# Side-chain changes in a minibinder against an ABM domain-containing protein

The surface that the binder covers on its target, an ABM domain-containing protein, is mostly helical, with a small contribution from loops. It mixes alanines and larger nonpolar residues with charged side chains, more of them acidic than basic.

Target sequence: MAKYALYAELKPKPGKEAEIEAFLKQGAEMAKDEKGTVTWYGFKEDNGTYGVFDTFDDEAGRDAHLNGEIAKALFAVADEYFSEAPKIHKIALLAEKL

The binder is a 93-residue miniprotein with three helices.

Starting sequence: SKERKKRQLIYIFRAILPIAKNFLSLLRKAEKEGDNSPEMDKLVKRKARSLRNAVPFGSELLEKYDDPDLRELFRKIKRTYRKVQKIIRRRRQ

The predicted pose of the binder on its target:
Amino acid sequence: MAKYALYAELKPKPGKEAEIEAFLKQGAEMAKDEKGTVTWYGFKEDNGTYGVFDTFDDEAGRDAHLNGEIAKALFAVADEYFSEAPKIHKIALLAEKL
Amino acid sequence: SKERKKRQLIYIFRAILPIAKNFLSLLRKAEKEGDNSPEMDKLVKRKARSLRNAVPFGSELLEKYDDPDLRELFRKIKRTYRKVQKIIRRRRQ
């Protein structure tokens, strides 16, 4: 079962919503190729903020994701899409219901 | 599959290319208008920092997933970035 997670806060620049949403949908497709990434959710909060929540079996898988293609692509587009730098939260999962 | 990976990488490169071109356009406009304001310098530094990693990232990907279409798209990104660097160097003089 997954024991670790990442939560990324992605605050959009006005007018970039369509690009961000397309990018998040592509991120989900790329996550299928990441062996150590168990689940990957790109989301929009009710207040309009975007984010990613993804899960891992161990810290090695989480570290590999942070150095992986999805993360590198995110940081390459970040200044154009987001009003501030993405904020990344490292998480230990305490409970789950699948 | 190799074909699914190619499509993923094309999408990424196609997302980066217009960002680089828009930055070049911004720099050319600033140079033409003589905009040397501290506000413009701060914006230029931020955008340059963001794009600095894009070229090494693209190079790394092509070493793993060499493909003629990906190589050509990345060549456009590199060419655009080098033009950006030239203008940034001129601004410092």

All structures and binding effects described here are computed, and none has been measured. Each round applies its changes to the running best, initially the starting design, and is judged against it. Changes always refer to binder residues.

## Round 1: Y11V/F57K/L61R

Y11V/F57K/L61R comes out behind the starting design in the prediction. It shrinks an aromatic residue on helix 1 and replaces two hydrophobic residues on helix 2 with positive charges. Neither design has a reliable placement on the target, so contacts cannot explain the result.

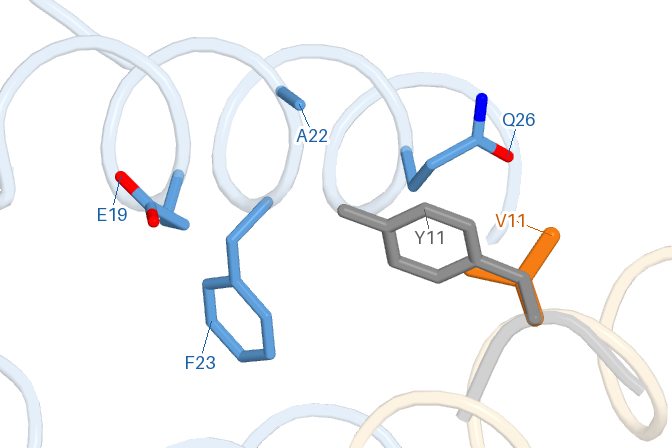
Y11V is shown with the old side chain in gray, the new one in orange, and target E19, A22, F23 and Q26 in blue. Dashes in these pictures mark polar contacts in a single prediction; the text follows the consensus of the predictions, so the two can differ.

## Round 2: K5I

K5I is predicted to be damaging. A flexible, positively charged side chain near the start of helix 1 becomes branched and nonpolar. Losing a positive charge could be costly against an acidic target, although the binding geometry is too uncertain to identify a partner.

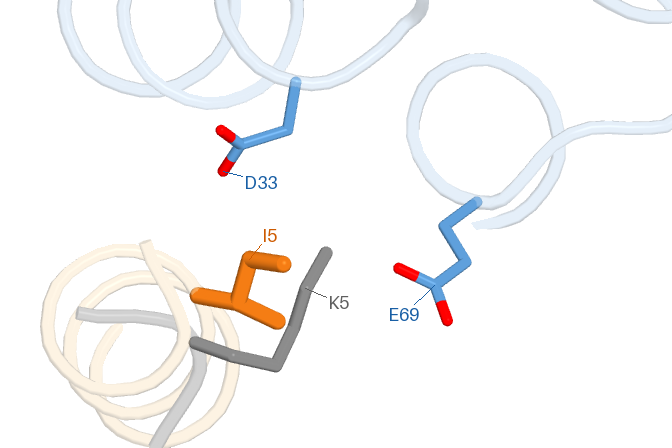
K5I is shown with target D33 and E69.

## Round 3: I12F/I16L/F57Y

The prediction puts I12F/I16L/F57Y behind the running best. The two helix 1 positions stay hydrophobic but change shape, while the ring on helix 2 gains a hydroxyl. No dependable arrangement emerges, and the three effects cannot be separated.

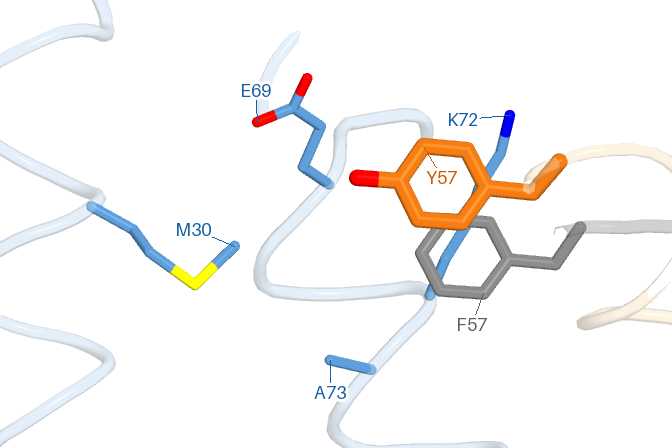
F57Y appears with target M30, E69, K72 and A73.

## Round 4: R4M/F57V/L61H

R4M/F57V/L61H is also predicted to be damaging. Helix 1 loses a positive charge, and two large nonpolar residues on helix 2 become smaller or more polar. Either loss could matter, but the complex remains poorly defined.

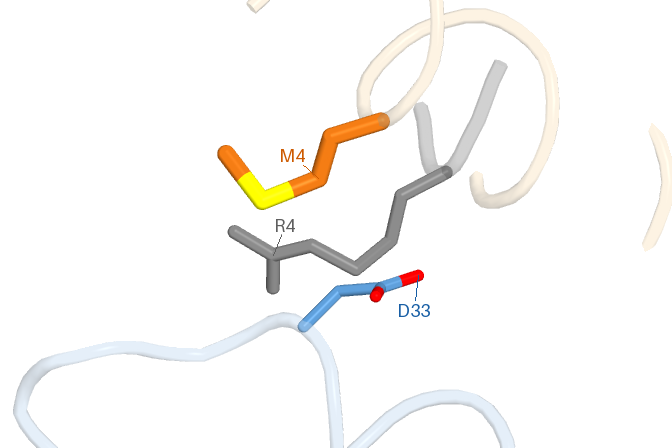
R4M is shown with target D33, the old binder overlaid on the new pose.

## Round 5: Y11Q

Y11Q comes out behind in the prediction. Glutamine keeps the ability to form hydrogen bonds at this helix 1 position but gives up the aromatic ring. The result suggests that the ring is useful, though there are no trustworthy contacts to confirm this.

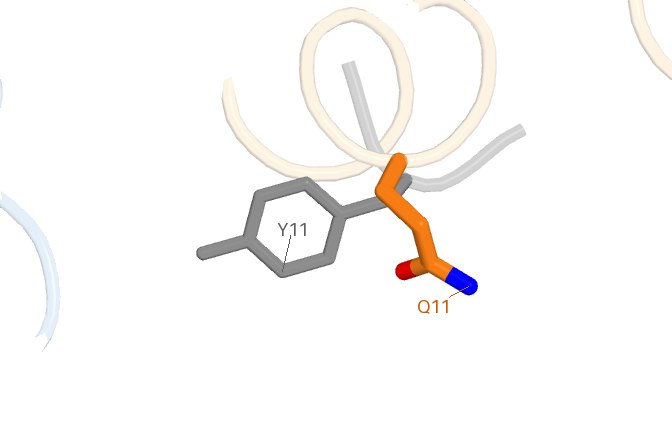
Y11Q is shown with the old binder overlaid on the new pose and no target residue near enough to draw.

## Round 6: Y11F

Y11F is predicted to be tolerated, finishing about level with the running best, and is not carried forward. Phenylalanine keeps the ring and drops only the hydroxyl. Taken with Y11Q, this hints that the ring matters more than the polar group, although the binder's placement is still unresolved.

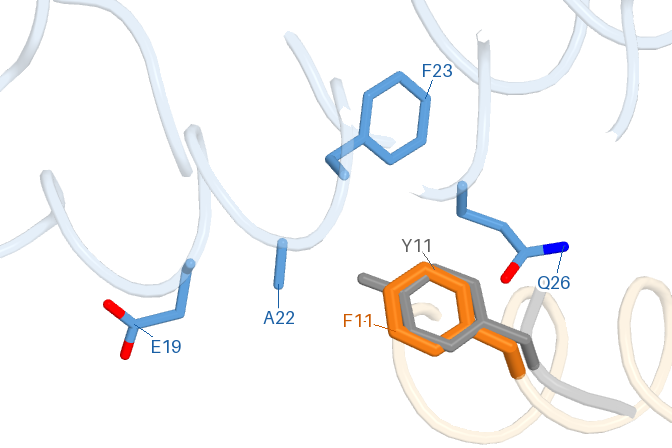
Y11F appears with target E19, A22, F23 and Q26.

## Round 7: R46H/S50K/L61R

With R46H/S50K/L61R, the design falls behind in the prediction. These changes redistribute and increase the positive charge along helix 2 while removing a leucine. No reliable interface appears, so extra positive charge is apparently not sufficient, even against an acidic surface.

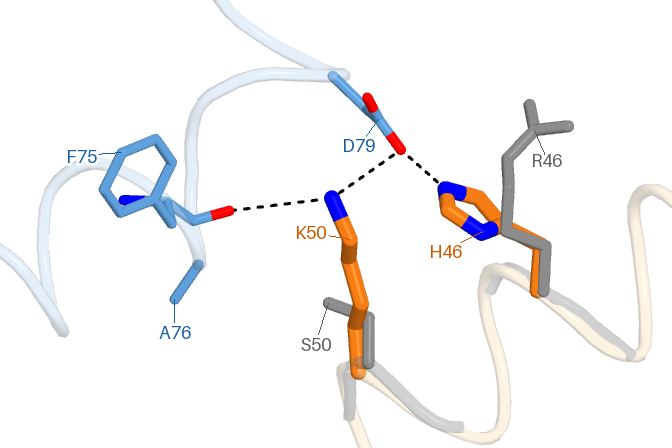
S50K and R46H are shown with target F75, A76 and D79, the old binder overlaid on the new pose.

## Round 8: K5H/Q8E/F57D

K5H/Q8E/F57D is predicted to be damaging. Helix 1 loses a lysine and gains an acid, and helix 2 trades an aromatic ring for another acid. Repulsion from the target is plausible, but the uncertain geometry leaves the cause open.

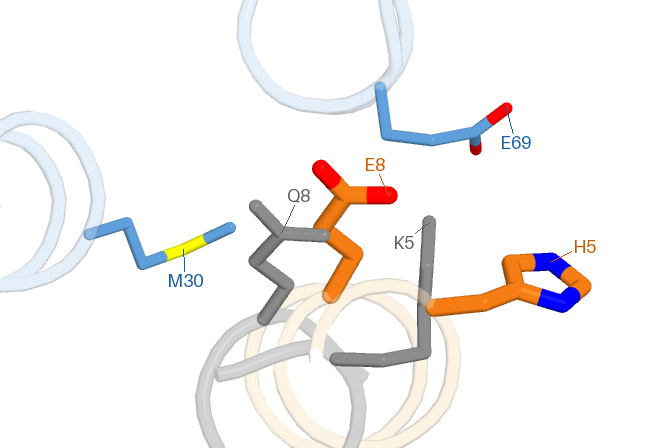
Q8E and K5H are shown with target M30 and E69, the old binder overlaid on the new pose.

## Round 9: Q8M

The prediction places Q8M behind the starting design, which remains the running best. Methionine is similar in length to this helix 1 glutamine but lacks its amide. A polar group may therefore be useful here, though neither model settles what it would touch.

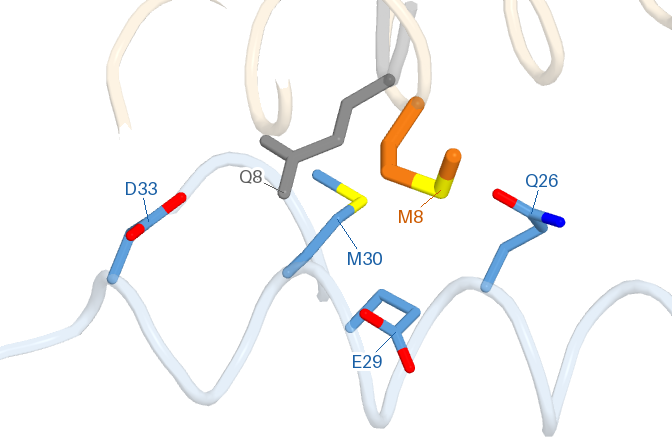
Q8M appears with target Q26, E29, M30 and D33.

## Round 10: R4K/Y11F/S25K/I88V

R4K/Y11F/S25K/I88V comes out ahead in the prediction and becomes the running best. The binder now has a well-defined placement. On helix 1, F11 rests against target A22, F23 and Q26, a largely nonpolar patch suited to a phenyl ring. Binder K4 forms a salt bridge with target E29, although it also lies near the like charge of target K32.

K25 on helix 1 and V88 on helix 3 make no consistent contact with the target. Since Y11F alone makes little difference, the gain appears to need at least one of the other changes. All four are carried forward.

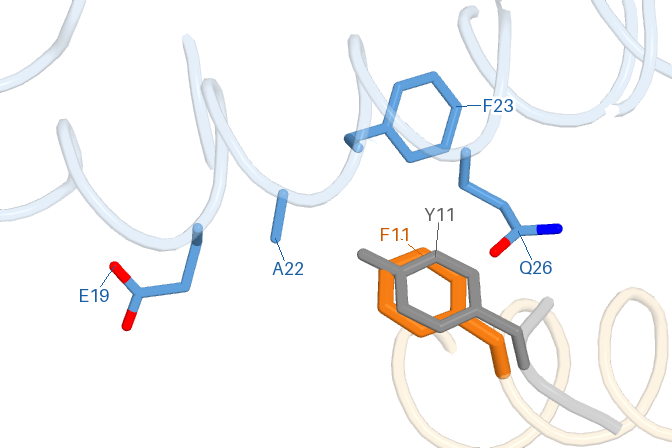
Y11F is shown with target E19, A22, F23 and Q26.

## Round 11: N22R/M40L/F74L/V88L

N22R/M40L/F74L/V88L is predicted to be damaging, and the placement becomes uncertain again. In the running best, N22 on helix 1 only grazes target E80, while M40 on helix 2 and F74 and V88 on helix 3 have no stable target partner. Arginine could in principle pair with that glutamate, but its bulk, or altered packing within the binder, may outweigh any benefit.

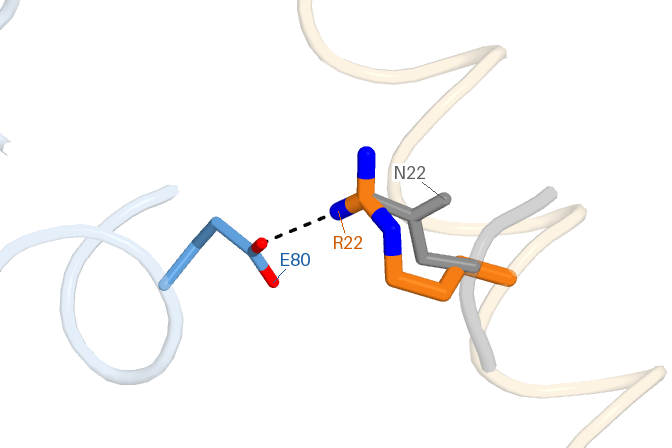
N22R appears with target E80.

## Round 12: I12E

I12E comes out far behind in the prediction. The helix 1 isoleucine sits against target M30 and A73, and with glutamate in its place the binder no longer docks reliably. The likely reason is that a carboxylate is costly to bury against nonpolar side chains that offer it no compensating partner.

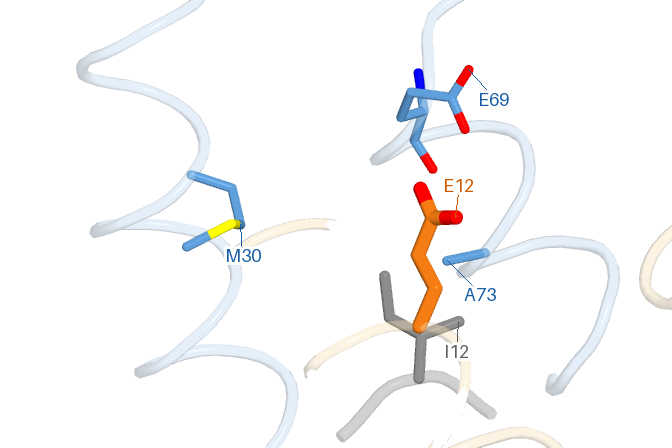
I12E is shown with target M30, E69 and A73.

## Round 13: F11L/I19S/F57D

F11L/I19S/F57D falls behind the running best in the prediction. Before the change, binder F11 covers target A22, F23 and Q26, and I19 on the same helix meets target V77 and E80. F57 on helix 2 lies against target E69, K72 and A73. All three replacements reduce nonpolar surface, which may explain why the defined interface disappears, but none can be singled out.

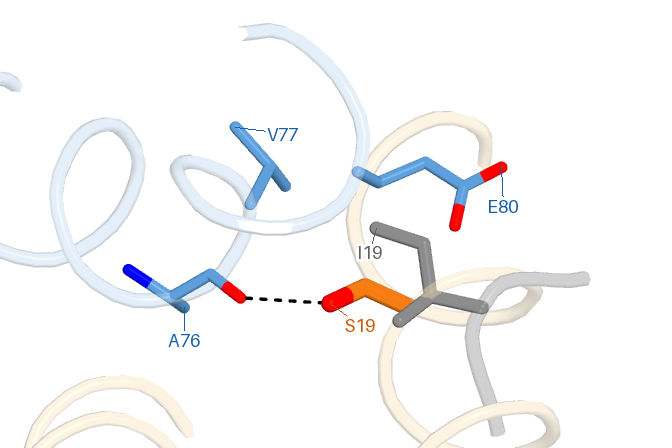
I19S appears with target A76, V77 and E80.

## Round 14: K4L/K5L/A15R/K47E

K4L/K5L/A15R/K47E is predicted to be severely damaging and leaves no dependable complex. It removes the lysines at binder positions 4, 5 and 47, which form salt bridges with target E29, E69 and D79, respectively. It also puts a long arginine on helix 1 where A15 lightly brushes target V77 and Y81. Lost charge pairing and crowding could both contribute, apparently outweighing any relief of repulsion from target K32 and K13.

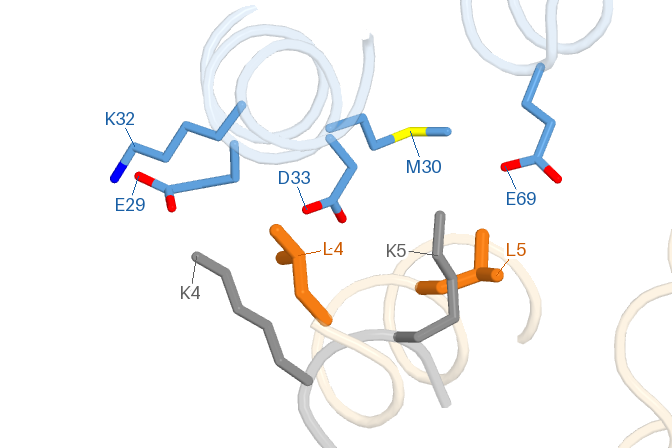
K4L and K5L are shown with target E29, M30, K32, D33 and E69.

## Round 15: P56G

P56G comes out far ahead in the prediction and is adopted as the running best. Neither proline nor glycine at this helix 2 position holds a contact with the target, but the interface shifts elsewhere. Binder N22 gains a hydrogen bond to target E80, and binder S50 and A54 settle against target D79 and A76, respectively. Binder Q8 loses its contact with target Q26, as does binder I16 with target A76.

Proline lacks a backbone amide hydrogen and tends to bend a helix. Removing it plausibly lets helix 2 lie more closely along the target.

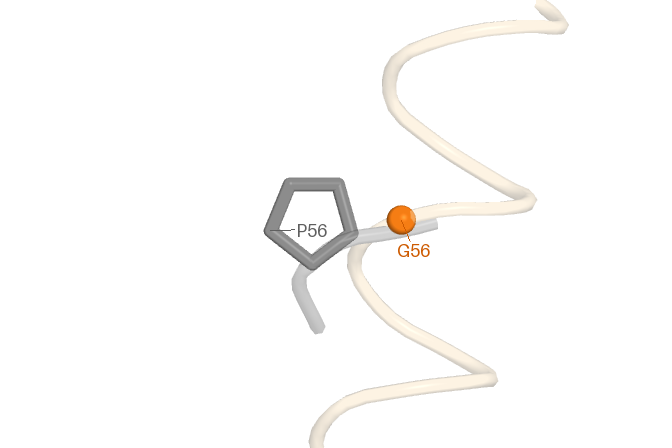
P56G is shown with no target residue close enough to draw.

## Round 16: E3A

E3A is predicted to be tolerated, with essentially no change, and is not kept. Neither side chain at this early helix 1 position engages the target consistently. Removing a negative charge seems to offer little here, where it has no target partner.

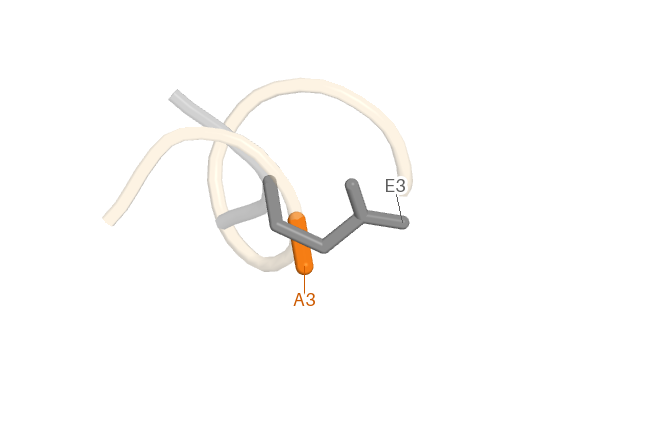
E3A appears without target residues, none being within drawing range.

## Round 17: D41Q/G58V/R91M

D41Q/G58V/R91M is predicted to be advantageous, and all three changes enter the running best. Positions 41 and 58 on helix 2 and position 91 on helix 3 make no persistent target contact before or after. Elsewhere, binder I16 regains its contact with target A76. Replacing a flexible glycine may steady helix 2, but this is an inference, and the round isolates no single change.

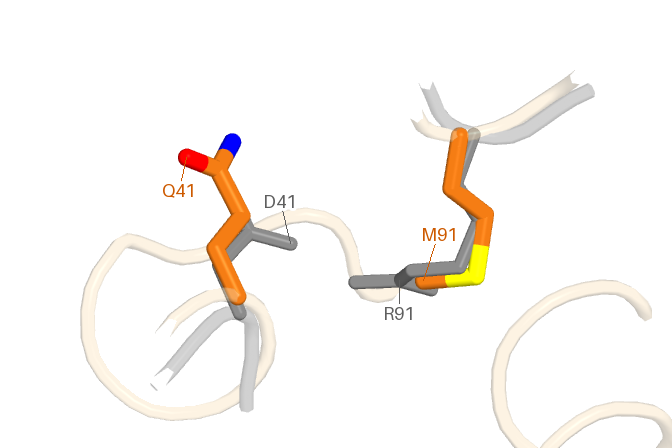
D41Q and R91M are shown with no target residue near enough to include.

## Round 18: F57Y

F57Y comes out behind in the prediction. The helix 2 phenylalanine lies against target K72 and A73. Tyrosine keeps those contacts, reaches target A76, and forms hydrogen bonds to both the side chain and the backbone of target E69.

Its neighbours lose contacts, however. Binder I12 separates from target M30, binder L61 leaves target E69, and Y65 in a binder loop loses its hydrogen bond to that same glutamate. The added hydroxyl appears to gain local interactions at the expense of the surrounding fit.

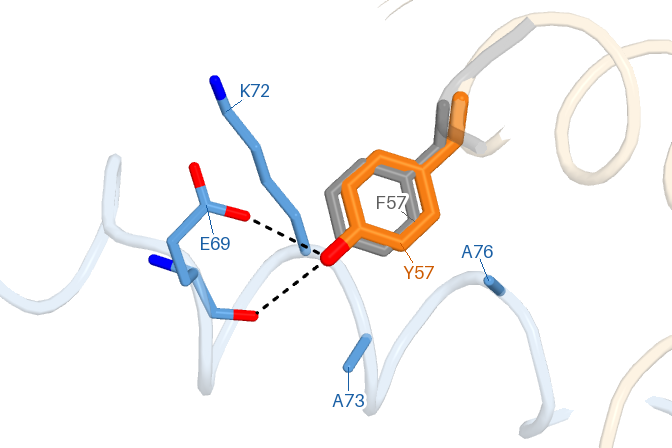
F57Y is shown with target E69, K72, A73 and A76.

## Round 19: K5H/F11V/I16F

The prediction puts K5H/F11V/I16F far behind the running best, with no reliable binding geometry. All three changes lie on helix 1. Mostly neutral histidine is a poor substitute in the salt bridge to target E69, and valine offers less surface to target A22, F23 and Q26. Phenylalanine may be too bulky where isoleucine meets target A76. Any of these could contribute.

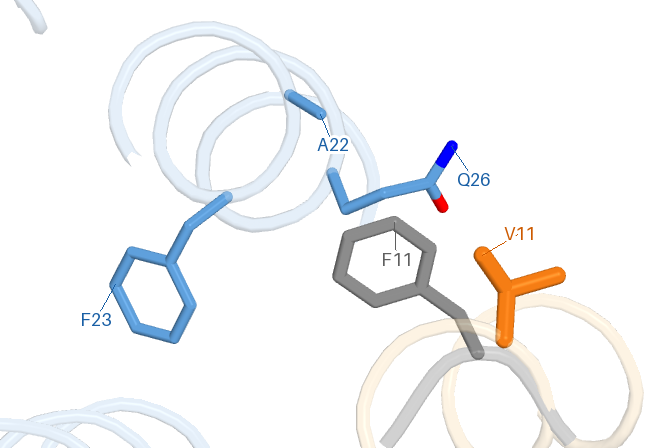
F11V appears with target A22, F23 and Q26.

## The final design and what the target favors

The best design overall comes from round 17 and is far ahead of the start in the prediction, with a confidently modelled interface. It carries R4K/Y11F/S25K/D41Q/P56G/G58V/I88V/R91M.

Final sequence: SKEKKKRQLIFIFRAILPIAKNFLKLLRKAEKEGDNSPEMQKLVKRKARSLRNAVGFVSELLEKYDDPDLRELFRKIKRTYRKVQKIVRRMRQ

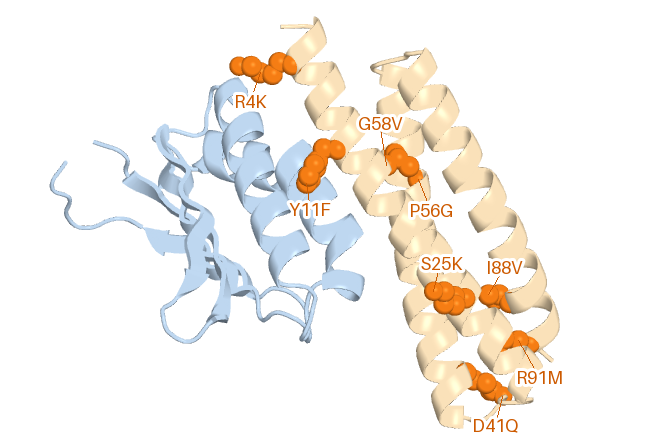
The final complex is shown with the target in pale blue, the binder in pale orange, and side chains that differ from the start as orange spheres.

The predictions favor a hydrophobic centre built from two binder helices. Helix 1 supplies an aromatic F11 for target A22, F23 and Q26, along with aliphatic I12 for target M30 and A73, I16 for target A76, and I19 for target V77 and E80. Helix 2 adds a small A54 against target A76, the F57 ring against target K72 and A73, and L61 against target E69. Single changes support isoleucine over glutamate at position 12 and phenylalanine over tyrosine at 57, while most other preferences rest on contacts or combined changes.

Around this centre, the favored design meets the target's acids with basic and polar side chains. Binder K5 pairs with target E69, and binder R46 and K47 pair with target D79, which binder S50 also touches. Binder Q8, N22 and Y65 form hydrogen bonds to target D33, E80 and E69, respectively. Away from direct contact, glycine is strongly favored over proline at binder position 56.

The predictions argue against putting charge into the hydrophobic centre, shrinking its large side chains, stripping away the salt-bridging lysines, or adding hydrogen bonds that displace neighbouring contacts.